# Ranking nanobody variants against a T9SS type A sorting domain

The target was a T9SS type A sorting domain-containing protein from Bacteroidota, possibly represented here by a single domain.

Target sequence: MKRLLLIVFIALFSTVSEAQTRPLPLTGAQSSIVRFYPNPATSVINFDFQKDYEKGYSIQIFNAILGRKMYEQANMPERMNVNLSEFSRGIYIYQLRDKSGRMVESGKFQVAK

Starting nanobody: QVQLQESGGGLVQPGGSLRLSCAASGFTSGIIVMNWVRQAPGEGREWVSSIFWDDGWIYYADSVKGRFTIARDNVKNTLYLLMDSLKSDDTAVYYCARREFSDTGTLKATISWGQGTQVTVSS

Folding the sequences together gives this model.
């Protein structure tokens, strides 16, 4: 009985698409303000503005599990490289803010070491 | 005020299955990551799995990948952990945890913990 329940239960959940990651929400245009790569990242991650760059953007990066802020940059350049030597393996979020301080974009990336 | 309440723990044989639930209450406008964390006797806390509440992005610890499934019900505000192919090493108190990231420019992330539910895998 338990073994039959396990098989049925696994089969039901195995039809769920991606269990580990999902793409970003489909709200509005599919273009993001920044493009980030690589993902997963190992030693560095880049943030490049795709269009409409202006001075005054800032970024914060957090370890999503621990909640610790790992990186912060005010007045982002149009193309930015972040050194990941102090980042452990895991999931991280970034929050992009405009010059008024309003969060305008967030995203997720994985550090694989 | 965030309130988290786990249920669904129990005693199972190796190879068995359990479904844990975490009833969550409270609304927030920030980024929310819901987590399962476990603590075996005499050990520190071990992260198990996370889900981003708003868009459903999921991540697992290597030790449970392929055996555990995290899920959410946004209507009932309930987090789930389906545990399959349980081993004695999975014996622990399992905690639901809610991590919030402010959307107002603060530099803090806060965490709220449930009371825990015991999972015991023994023959």
């Amino acid at each position: 009985m338990k073994r039959l329940l396990l098989i049925v239960f696994i089969a039901l959940f195995s039809t769920v698409s991606e269990a580990q990651t999902r793409p970003l929400p489909l709200t509005g245009a599919q273009s993001s303000i920044v493009r980030f790569y690589p993902n997963p990242a190992t030693s560095v991650i880049n943030f490049d503005f795709q269009k409409d760059y202006e001075k005054g953007y800032s970024i914060q990066i957090f370890n999503a599990i621990l909640g610790r802020k790992m990186y912060e940059q005010a007045n982002m350049p149009e193309r930015m490289n972040v050194n990941l030597s102090e980042f452990s393996r895991g999931i991280y979020i970034y929050q992009l803010r405009d010059k008024s301080g309003r969060m305008v974009e967030s995203g997720k990336f994985q550090v694989a070491k | 005020q965030v309130q988290l309440q786990e249920s669904g723990g129990g005693l199972v044989q190796p190879g068995g299955s359990l479904r844990l639930s975490c009833a969550a209450s409270g609304f927030t406008s920030g980024i929310i990551v819901m987590n399962w964390v476990r603590q075996a006797p005499g050990e520190g806390r071990e992260w198990v799995s996370s889900i981003f509440w708003d868009d459903g992005w999921i991540y697992y610890a290597d030790s449970v990948k392929g055996r555990f499934t995290i899920a959410r019900d946004n209507v009932k505000n309930t987090l789930y952990l389906l545990m399959d192919s349980l081993k004695s090493d999975d014996t622990a108190v399992y905690y639901c945890a809610r991590r919030e990231f402010s959307d107002t420019g603060t530099l803090k992330a806060t965490i709220s913990w449930g009371q825990g539910t015991q999972v015991t895998v023994s023959s």

The site comprised target strands bearing Phe62, Ile91, Ile93 and Lys108, together with a loop from Ala64 to Gly67. In the starting binder, CDR2 lay against target Ile91 and Lys108, while CDR3 reached target Phe62 and the loop.

All structures and binding effects described here were predicted by computation rather than measured. Numbering is sequential along each chain, not by an antibody scheme, and residues belong to the binder unless assigned to the target. Each variant was compared with the current lead, the best design up to that point.

## Trial 1: Phe52 to Trp and Tyr59 to Met

The CDR2 mutations Phe52 to Trp and Tyr59 to Met together underperformed the starting design in silico. Phe52 had rested against target Ile91, Ile93 and Lys108, while Tyr59 had covered target Gly90 and Ile91 and hydrogen-bonded to target Gln110. The variant could not be placed reliably. Either the larger ring or the missing hydroxyl might have been responsible.

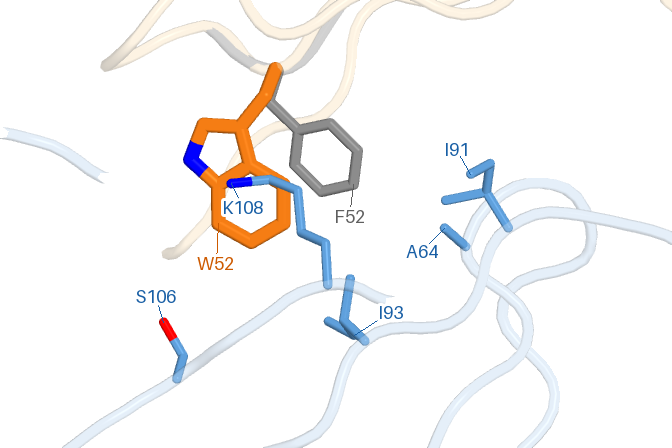
Phe52 to Trp is overlaid on the earlier pose, with the old side chain gray, the new one orange, and target residues including Ile91, Ile93 and Lys108 blue. Only one of the repeated predictions is pictured each time, with dashes for its possible hydrogen bonds; only those that persist from model to model count as bonds in the text.

## Trial 2: Phe52 to Arg and Asp103 to Ser

Pairing Phe52 to Arg with Asp103 to Ser gave a variant that underperformed severely in silico. Its binding geometry was uncertain. Asp103, in CDR3, had only grazed target Arg97 and Met103. Arginine at 52 may have been repelled by target Lys108, although the two mutations were not separated.

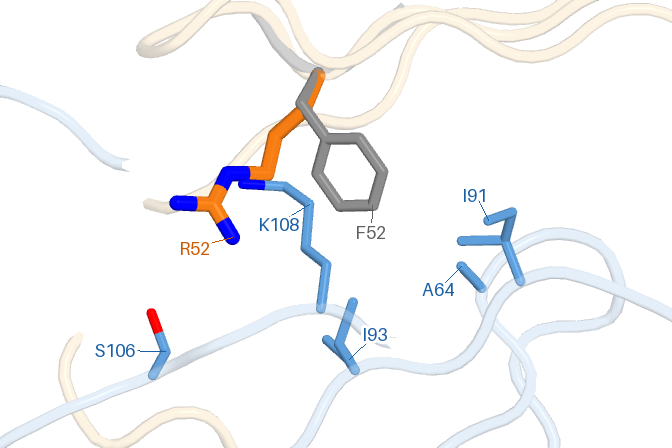
Phe52 to Arg is overlaid on the earlier pose beside target Ile91, Ile93 and Lys108.

## Trial 3: Phe52 to Ile

Phe52 to Ile roughly matched the starting design in silico. In a shifted pose, isoleucine retained contact with target Ile91 and Lys108 but lost target Ile93, suggesting that the aromatic ring was dispensable. The starting design remained the current lead.

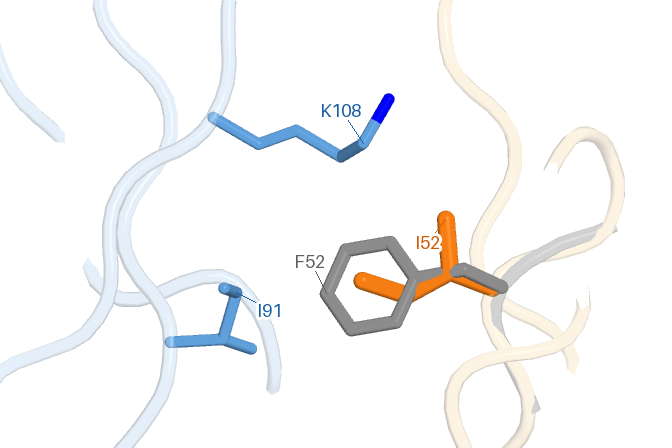
Phe52 to Ile appears beside target Ile91 and Lys108, with the old binder laid onto the new pose.

## Trial 4: Ile31 to Thr

With Ile31 to Thr in CDR1, the nanobody outperformed the starting design in silico and became the current lead. Isoleucine had brushed target Ile93, Gln95 and Ser106; the smaller, more polar threonine brushed only target Ile93 and Ser106. The binder shifted, and Ala109 left target Gly67. These contacts did not explain the gain.

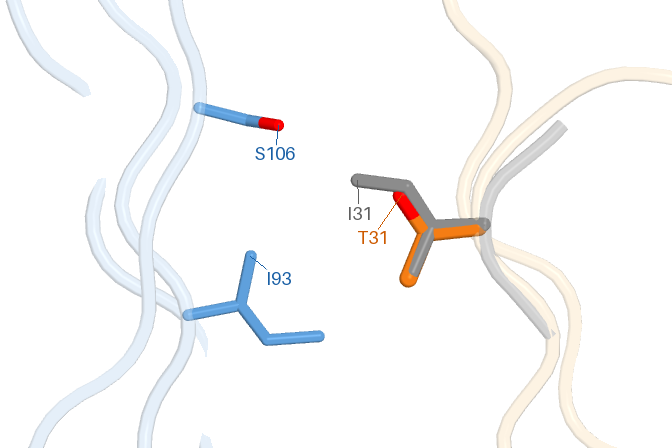
Ile31 to Thr appears beside target Ile93 and Ser106, with the old binder laid onto the new pose.

## Trial 5: Phe101 to Trp

The CDR3 mutation Phe101 to Trp outperformed the current lead in silico and was kept. Both rings lay against target Phe62, Ala64, Gly67 and Ile93, but tryptophan also hydrogen-bonded to the backbone of target Ala64. Its indole combines a broad nonpolar face with an NH donor, which probably suited this hydrophobic patch edged by exposed backbone.

As the pose adjusted, Thr31 settled against target Ile93, Ser50 against target Ile65, and Phe52 against target Ala64. Phe52 left target Ile93 and Lys108, and Asp62 lost its salt bridge to target Arg89.

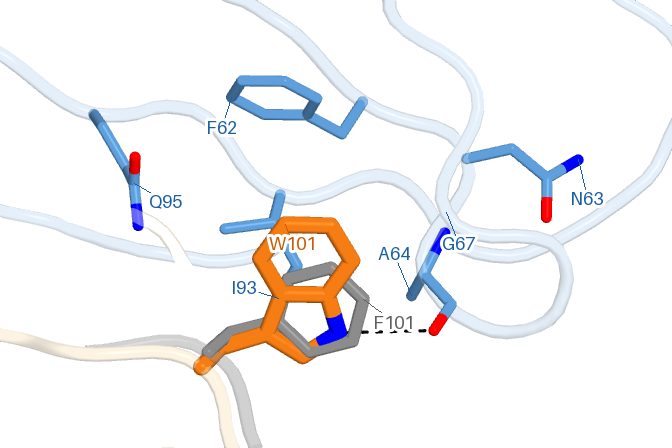
Phe101 to Trp is shown among target Phe62, Ala64, Gly67 and Ile93, with the old binder laid onto the new pose.

## Trial 6: Val33 to Ile

Val33 to Ile, in CDR1, underperformed in silico. Valine had scarcely reached target Ala64 and Ile65, whereas isoleucine pressed against target Ala64. However, the binder moved, losing a salt bridge from Asp54 to target Lys108 and the contact of Ser102 with target Met103. In this background, closer local packing seemed to come at a cost elsewhere.

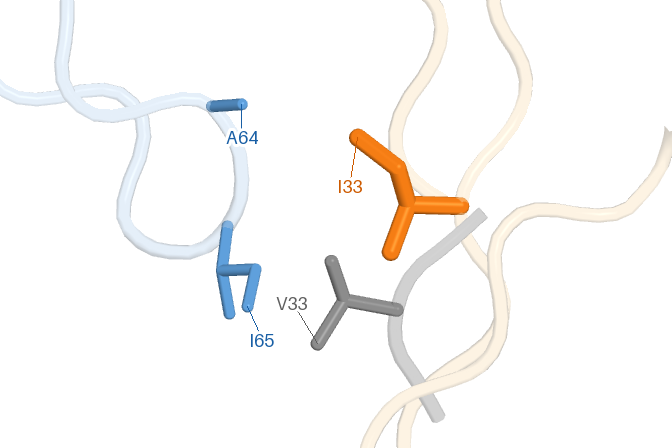
Val33 to Ile is shown beside target Ala64 and Ile65.

## Trial 7: Trp101 to Met

Changing Trp101 to Met made the design underperform by a wide margin in silico. No dependable pose emerged. Methionine is hydrophobic but flexible, and it presumably could not replace the flat ring against target Phe62 and Ile93 or the hydrogen bond to target Ala64.

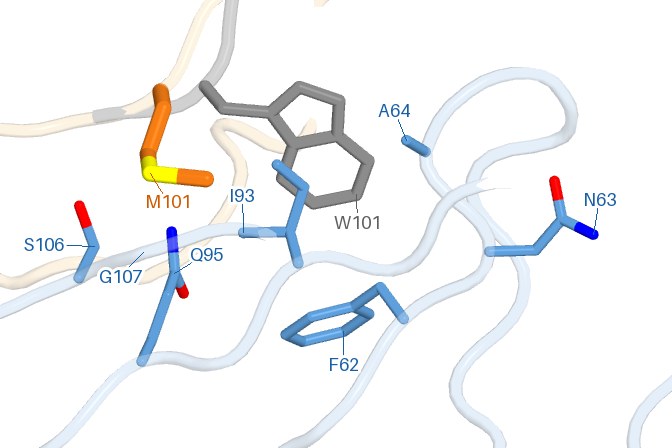
Trp101 to Met is overlaid on the earlier pose near target Phe62, Ala64 and Ile93.

## Trial 8: Arg99 to Tyr

In silico, the CDR3 mutation Arg99 to Tyr greatly underperformed the current lead. Arginine had hydrogen-bonded to the backbone of target Ile65 and Leu66, and the variant's placement was uncertain. A rigid phenol was probably a poor substitute for a long side chain offering several donors to the loop's carbonyls.

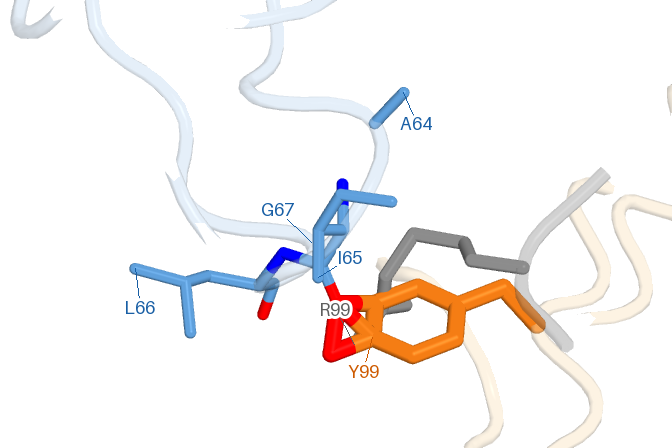
Arg99 to Tyr is shown with target Ala64, Ile65, Leu66 and Gly67.

## Trial 9: Asp55 to Thr and Trp101 to His

Asp55 to Thr and Trp101 to His, made together, underperformed heavily in silico. The complex could not be modelled with confidence. Threonine removed the CDR2 charge that had paired with target Lys108, while histidine offered the hydrophobic patch a smaller, more polar ring. Either change could have contributed.

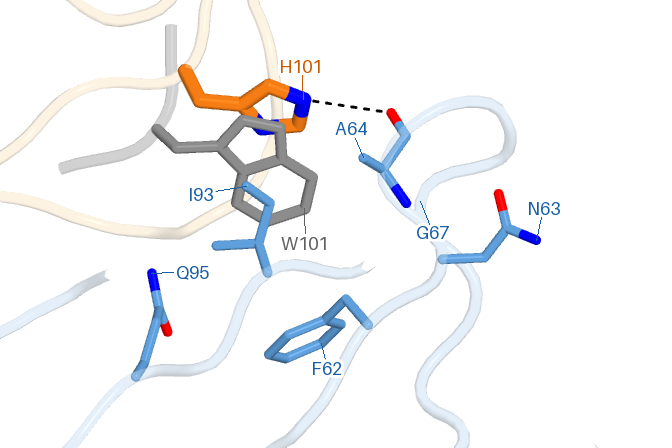
Trp101 to His is shown among target Phe62, Ala64, Gly67 and Ile93.

## Trial 10: Arg99 to Leu

The variant carrying Arg99 to Leu underperformed sharply in silico. It adopted a different pose, with leucine against target Ala64 and Gly67. Leucine's side chain cannot form hydrogen bonds, so this result and the tyrosine result together suggested that arginine's bonds to the loop backbone helped orient the binder.

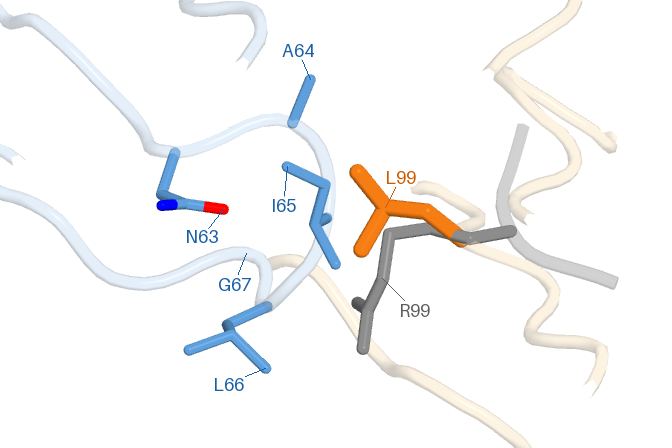
Arg99 to Leu appears alongside target residues Asn63 through Gly67.

## Trial 11: Phe52 to Met and Leu107 to Glu

The combination of Phe52 to Met and Leu107 to Glu underperformed in silico. Methionine kept contact with target Ile91 but exchanged target Ala64 and Ile65 for target Lys108. Position 107, in CDR3, remained peripheral, near target Met103.

In the shifted pose, Tyr59 bonded to target Gln110 and Asp62 to target Arg89. Meanwhile, CDR3 lost backbone hydrogen bonds from Ser102 to target Gln95 and from Gly105 to target Met103. Those losses may have outweighed the gains, but neither mutation could be singled out.

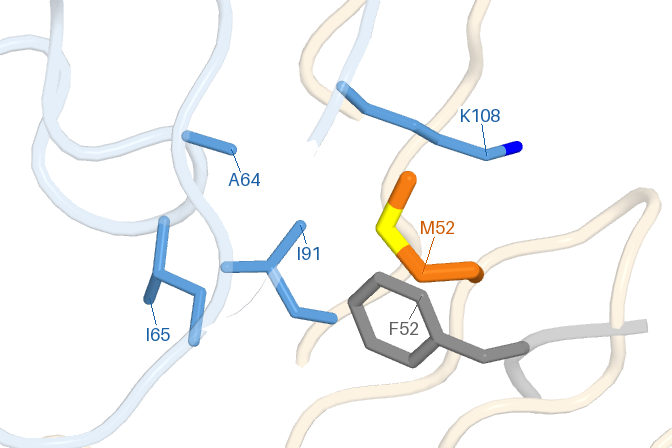
Phe52 to Met is shown with target Ala64, Ile65, Ile91 and Lys108.

## Trial 12: Ser29 to Asp

Ser29 to Asp, in CDR1, underperformed the current lead in silico. The pose shifted, but neither residue touched the target consistently, so the contacts left the result unexplained.

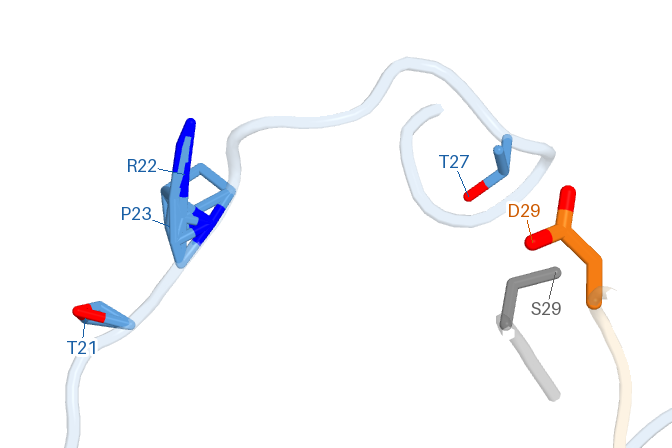
Ser29 to Asp is shown with target Thr21, Arg22, Pro23 and Thr27.

## Trial 13: Trp101 to Leu and Thr106 to Gln

With both Trp101 to Leu and Thr106 to Gln in CDR3, the design underperformed severely in silico. It had no reliable pose, leaving unknown the fate of the backbone hydrogen bond from position 106 to target Arg97. Loss of the indole was a plausible cause, given the methionine result at 101, though glutamine may also have mattered.

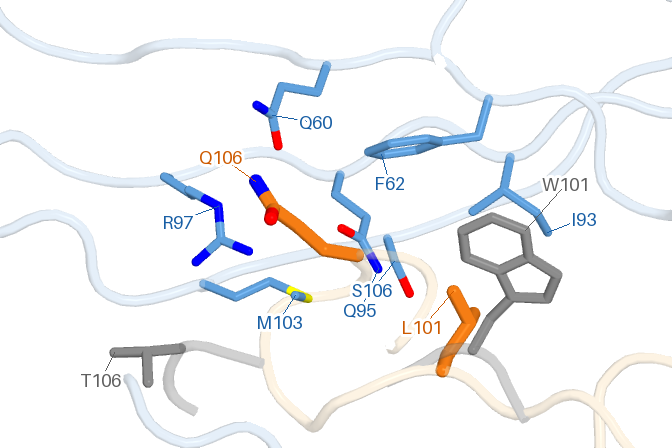
Trp101 to Leu and Thr106 to Gln are overlaid on the earlier pose near target Phe62, Ile93, Gln95 and Arg97.

## Trial 14: Thr106 to Asn

The single mutation Thr106 to Asn underperformed in silico. The backbone hydrogen bond to target Arg97 gave way to glancing contacts with target Arg97 and Met103, and Asp54 lost its salt bridge to target Lys108 as the binder shifted. Threonine's branched side chain may have held the backbone in a shape suited to bonding.

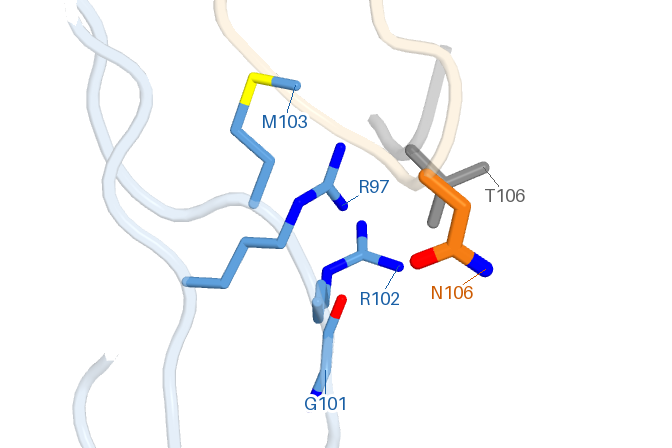
Thr106 to Asn appears near target Arg97 and Met103.

## Trial 15: Val33 to Ile and Phe52 to Asp

Together, Val33 to Ile and Phe52 to Asp outperformed the current lead in silico, and both were carried forward. Ile33 lay against target Ala64 and Ile65, which Phe52 had previously covered, while Asp52 formed a salt bridge with target Lys108. The pose shifted: Tyr59 gained a hydrogen bond to target Gln110, Asp54 lost its salt bridge, and Ser102 and Gly105 lost contacts with target Met103.

Because Val33 to Ile alone had underperformed on the same lead, aspartate made the difference in this pairing. Removing the ring may have made room for isoleucine while placing a complementary charge beside the lysine. Aspartate was not tested with Val33.

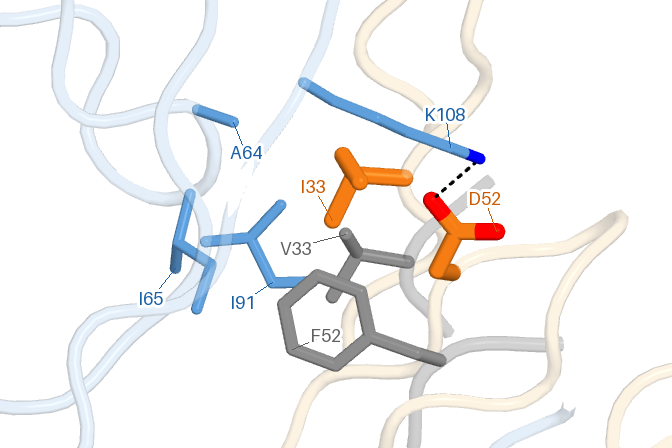
Phe52 to Asp and Val33 to Ile are shown with target Ala64, Ile65, Ile91 and Lys108.

## Trial 16: Lys108 to Pro

Mutating the binder's own Lys108 to Pro produced a variant that outperformed in silico and became the current lead. Like lysine, proline contacted target Phe62 and hydrogen-bonded through its backbone to target Gln95. With a shift in pose, Ser102 regained target Met103. Proline restricts backbone rotation, so it may have steadied CDR3 in a conformation that already fitted.

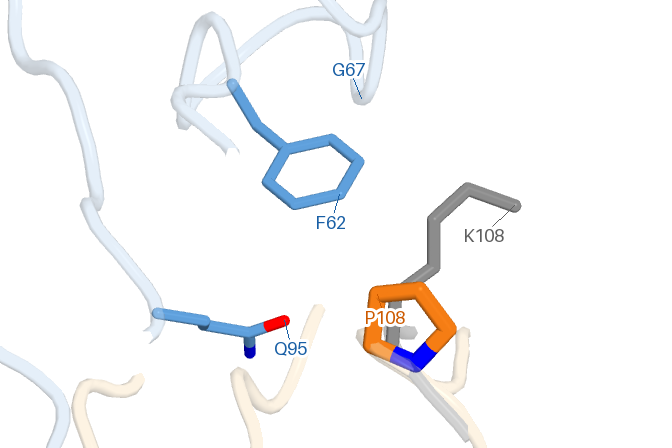
Binder Lys108 to Pro appears beside target Phe62, Gly67 and Gln95.

## Trial 17: Thr31 to Ile and Asp103 to Thr

Thr31 to Ile, a return to the starting residue, was combined with Asp103 to Thr; the pair outperformed in silico and was retained. Thr31 had contacted target Ile93 and Lys108, whereas Ile31 lay against target Ile93, Ser106 and Gly107. Thr103 only skimmed target Met103, Glu105 and Ser106, but in the shifted pose neighboring Ser102 gained a backbone hydrogen bond to target Ser106.

Better packing or the removal of a negative charge near target Glu105 could have helped. Since threonine had been favored at 31 in trial 4, no general preference for isoleucine followed.

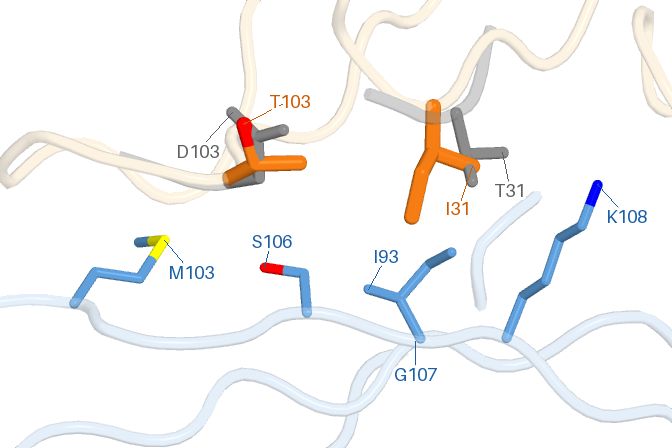
Thr31 to Ile and Asp103 to Thr are shown with target Ile93, Met103, Ser106, Gly107 and Lys108.

## Trial 18: Gly105 to Gln

Gly105 to Gln, in CDR3, underperformed in silico. The pose shifted, yet both residues made only marginal contact with target Arg97 and Met103. The contacts offered no explanation, although the loop may have benefited from glycine's backbone freedom.

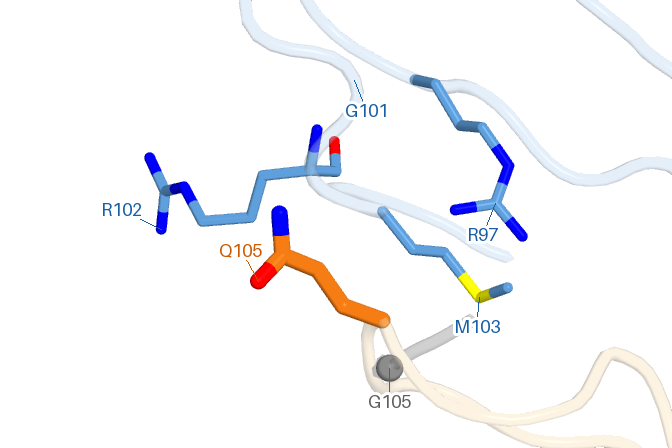
Gly105 to Gln appears near target Arg97 and Met103, with the old binder laid onto the new pose.

## What the target wants from a binder

The variant from trial 17 was the best overall and far outperformed the start in silico, with a confidently predicted interface. Its net mutations were Val33 to Ile, Phe52 to Asp, Phe101 to Trp, Asp103 to Thr and Lys108 to Pro.

Final nanobody: QVQLQESGGGLVQPGGSLRLSCAASGFTSGIIIMNWVRQAPGEGREWVSSIDWDDGWIYYADSVKGRFTIARDNVKNTLYLLMDSLKSDDTAVYYCARREWSTTGTLPATISWGQGTQVTVSS

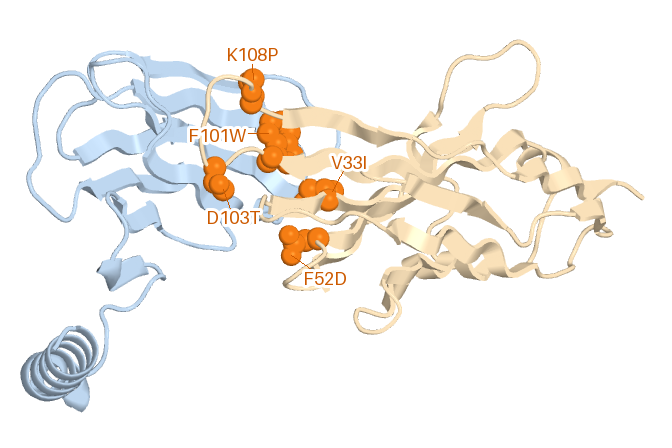
The final complex shows the target in pale blue and the binder in pale orange, with side chains that differ from the start as orange spheres.

In CDR3, the predictions favored a large aromatic hydrogen-bond donor, Trp101, on the patch around target Phe62 and Ile93, and a long polar side chain, Arg99, at the backbone of target Ile65. They also favored the conformationally restricted Thr106 and Pro108, whose backbones bonded to target Arg97 and Gln95, respectively.

Elsewhere, the preferred model placed acidic Asp52 and Asp55 beside target Lys108, with aliphatic Ile33 covering target Ala64 and Ile91. Aromatic Trp47 met target Ile65, while Trp57 and Tyr59 lay around target Ile91 and Gln110, although these aromatics were not tested individually.

The predictions argued against smaller residues at 101, tyrosine or leucine at 99, and isoleucine at 33 while Phe52 remained. They also disfavored aspartate at 29, glutamine at 105 and asparagine at 106, even though those side chains made little or no contact with the target.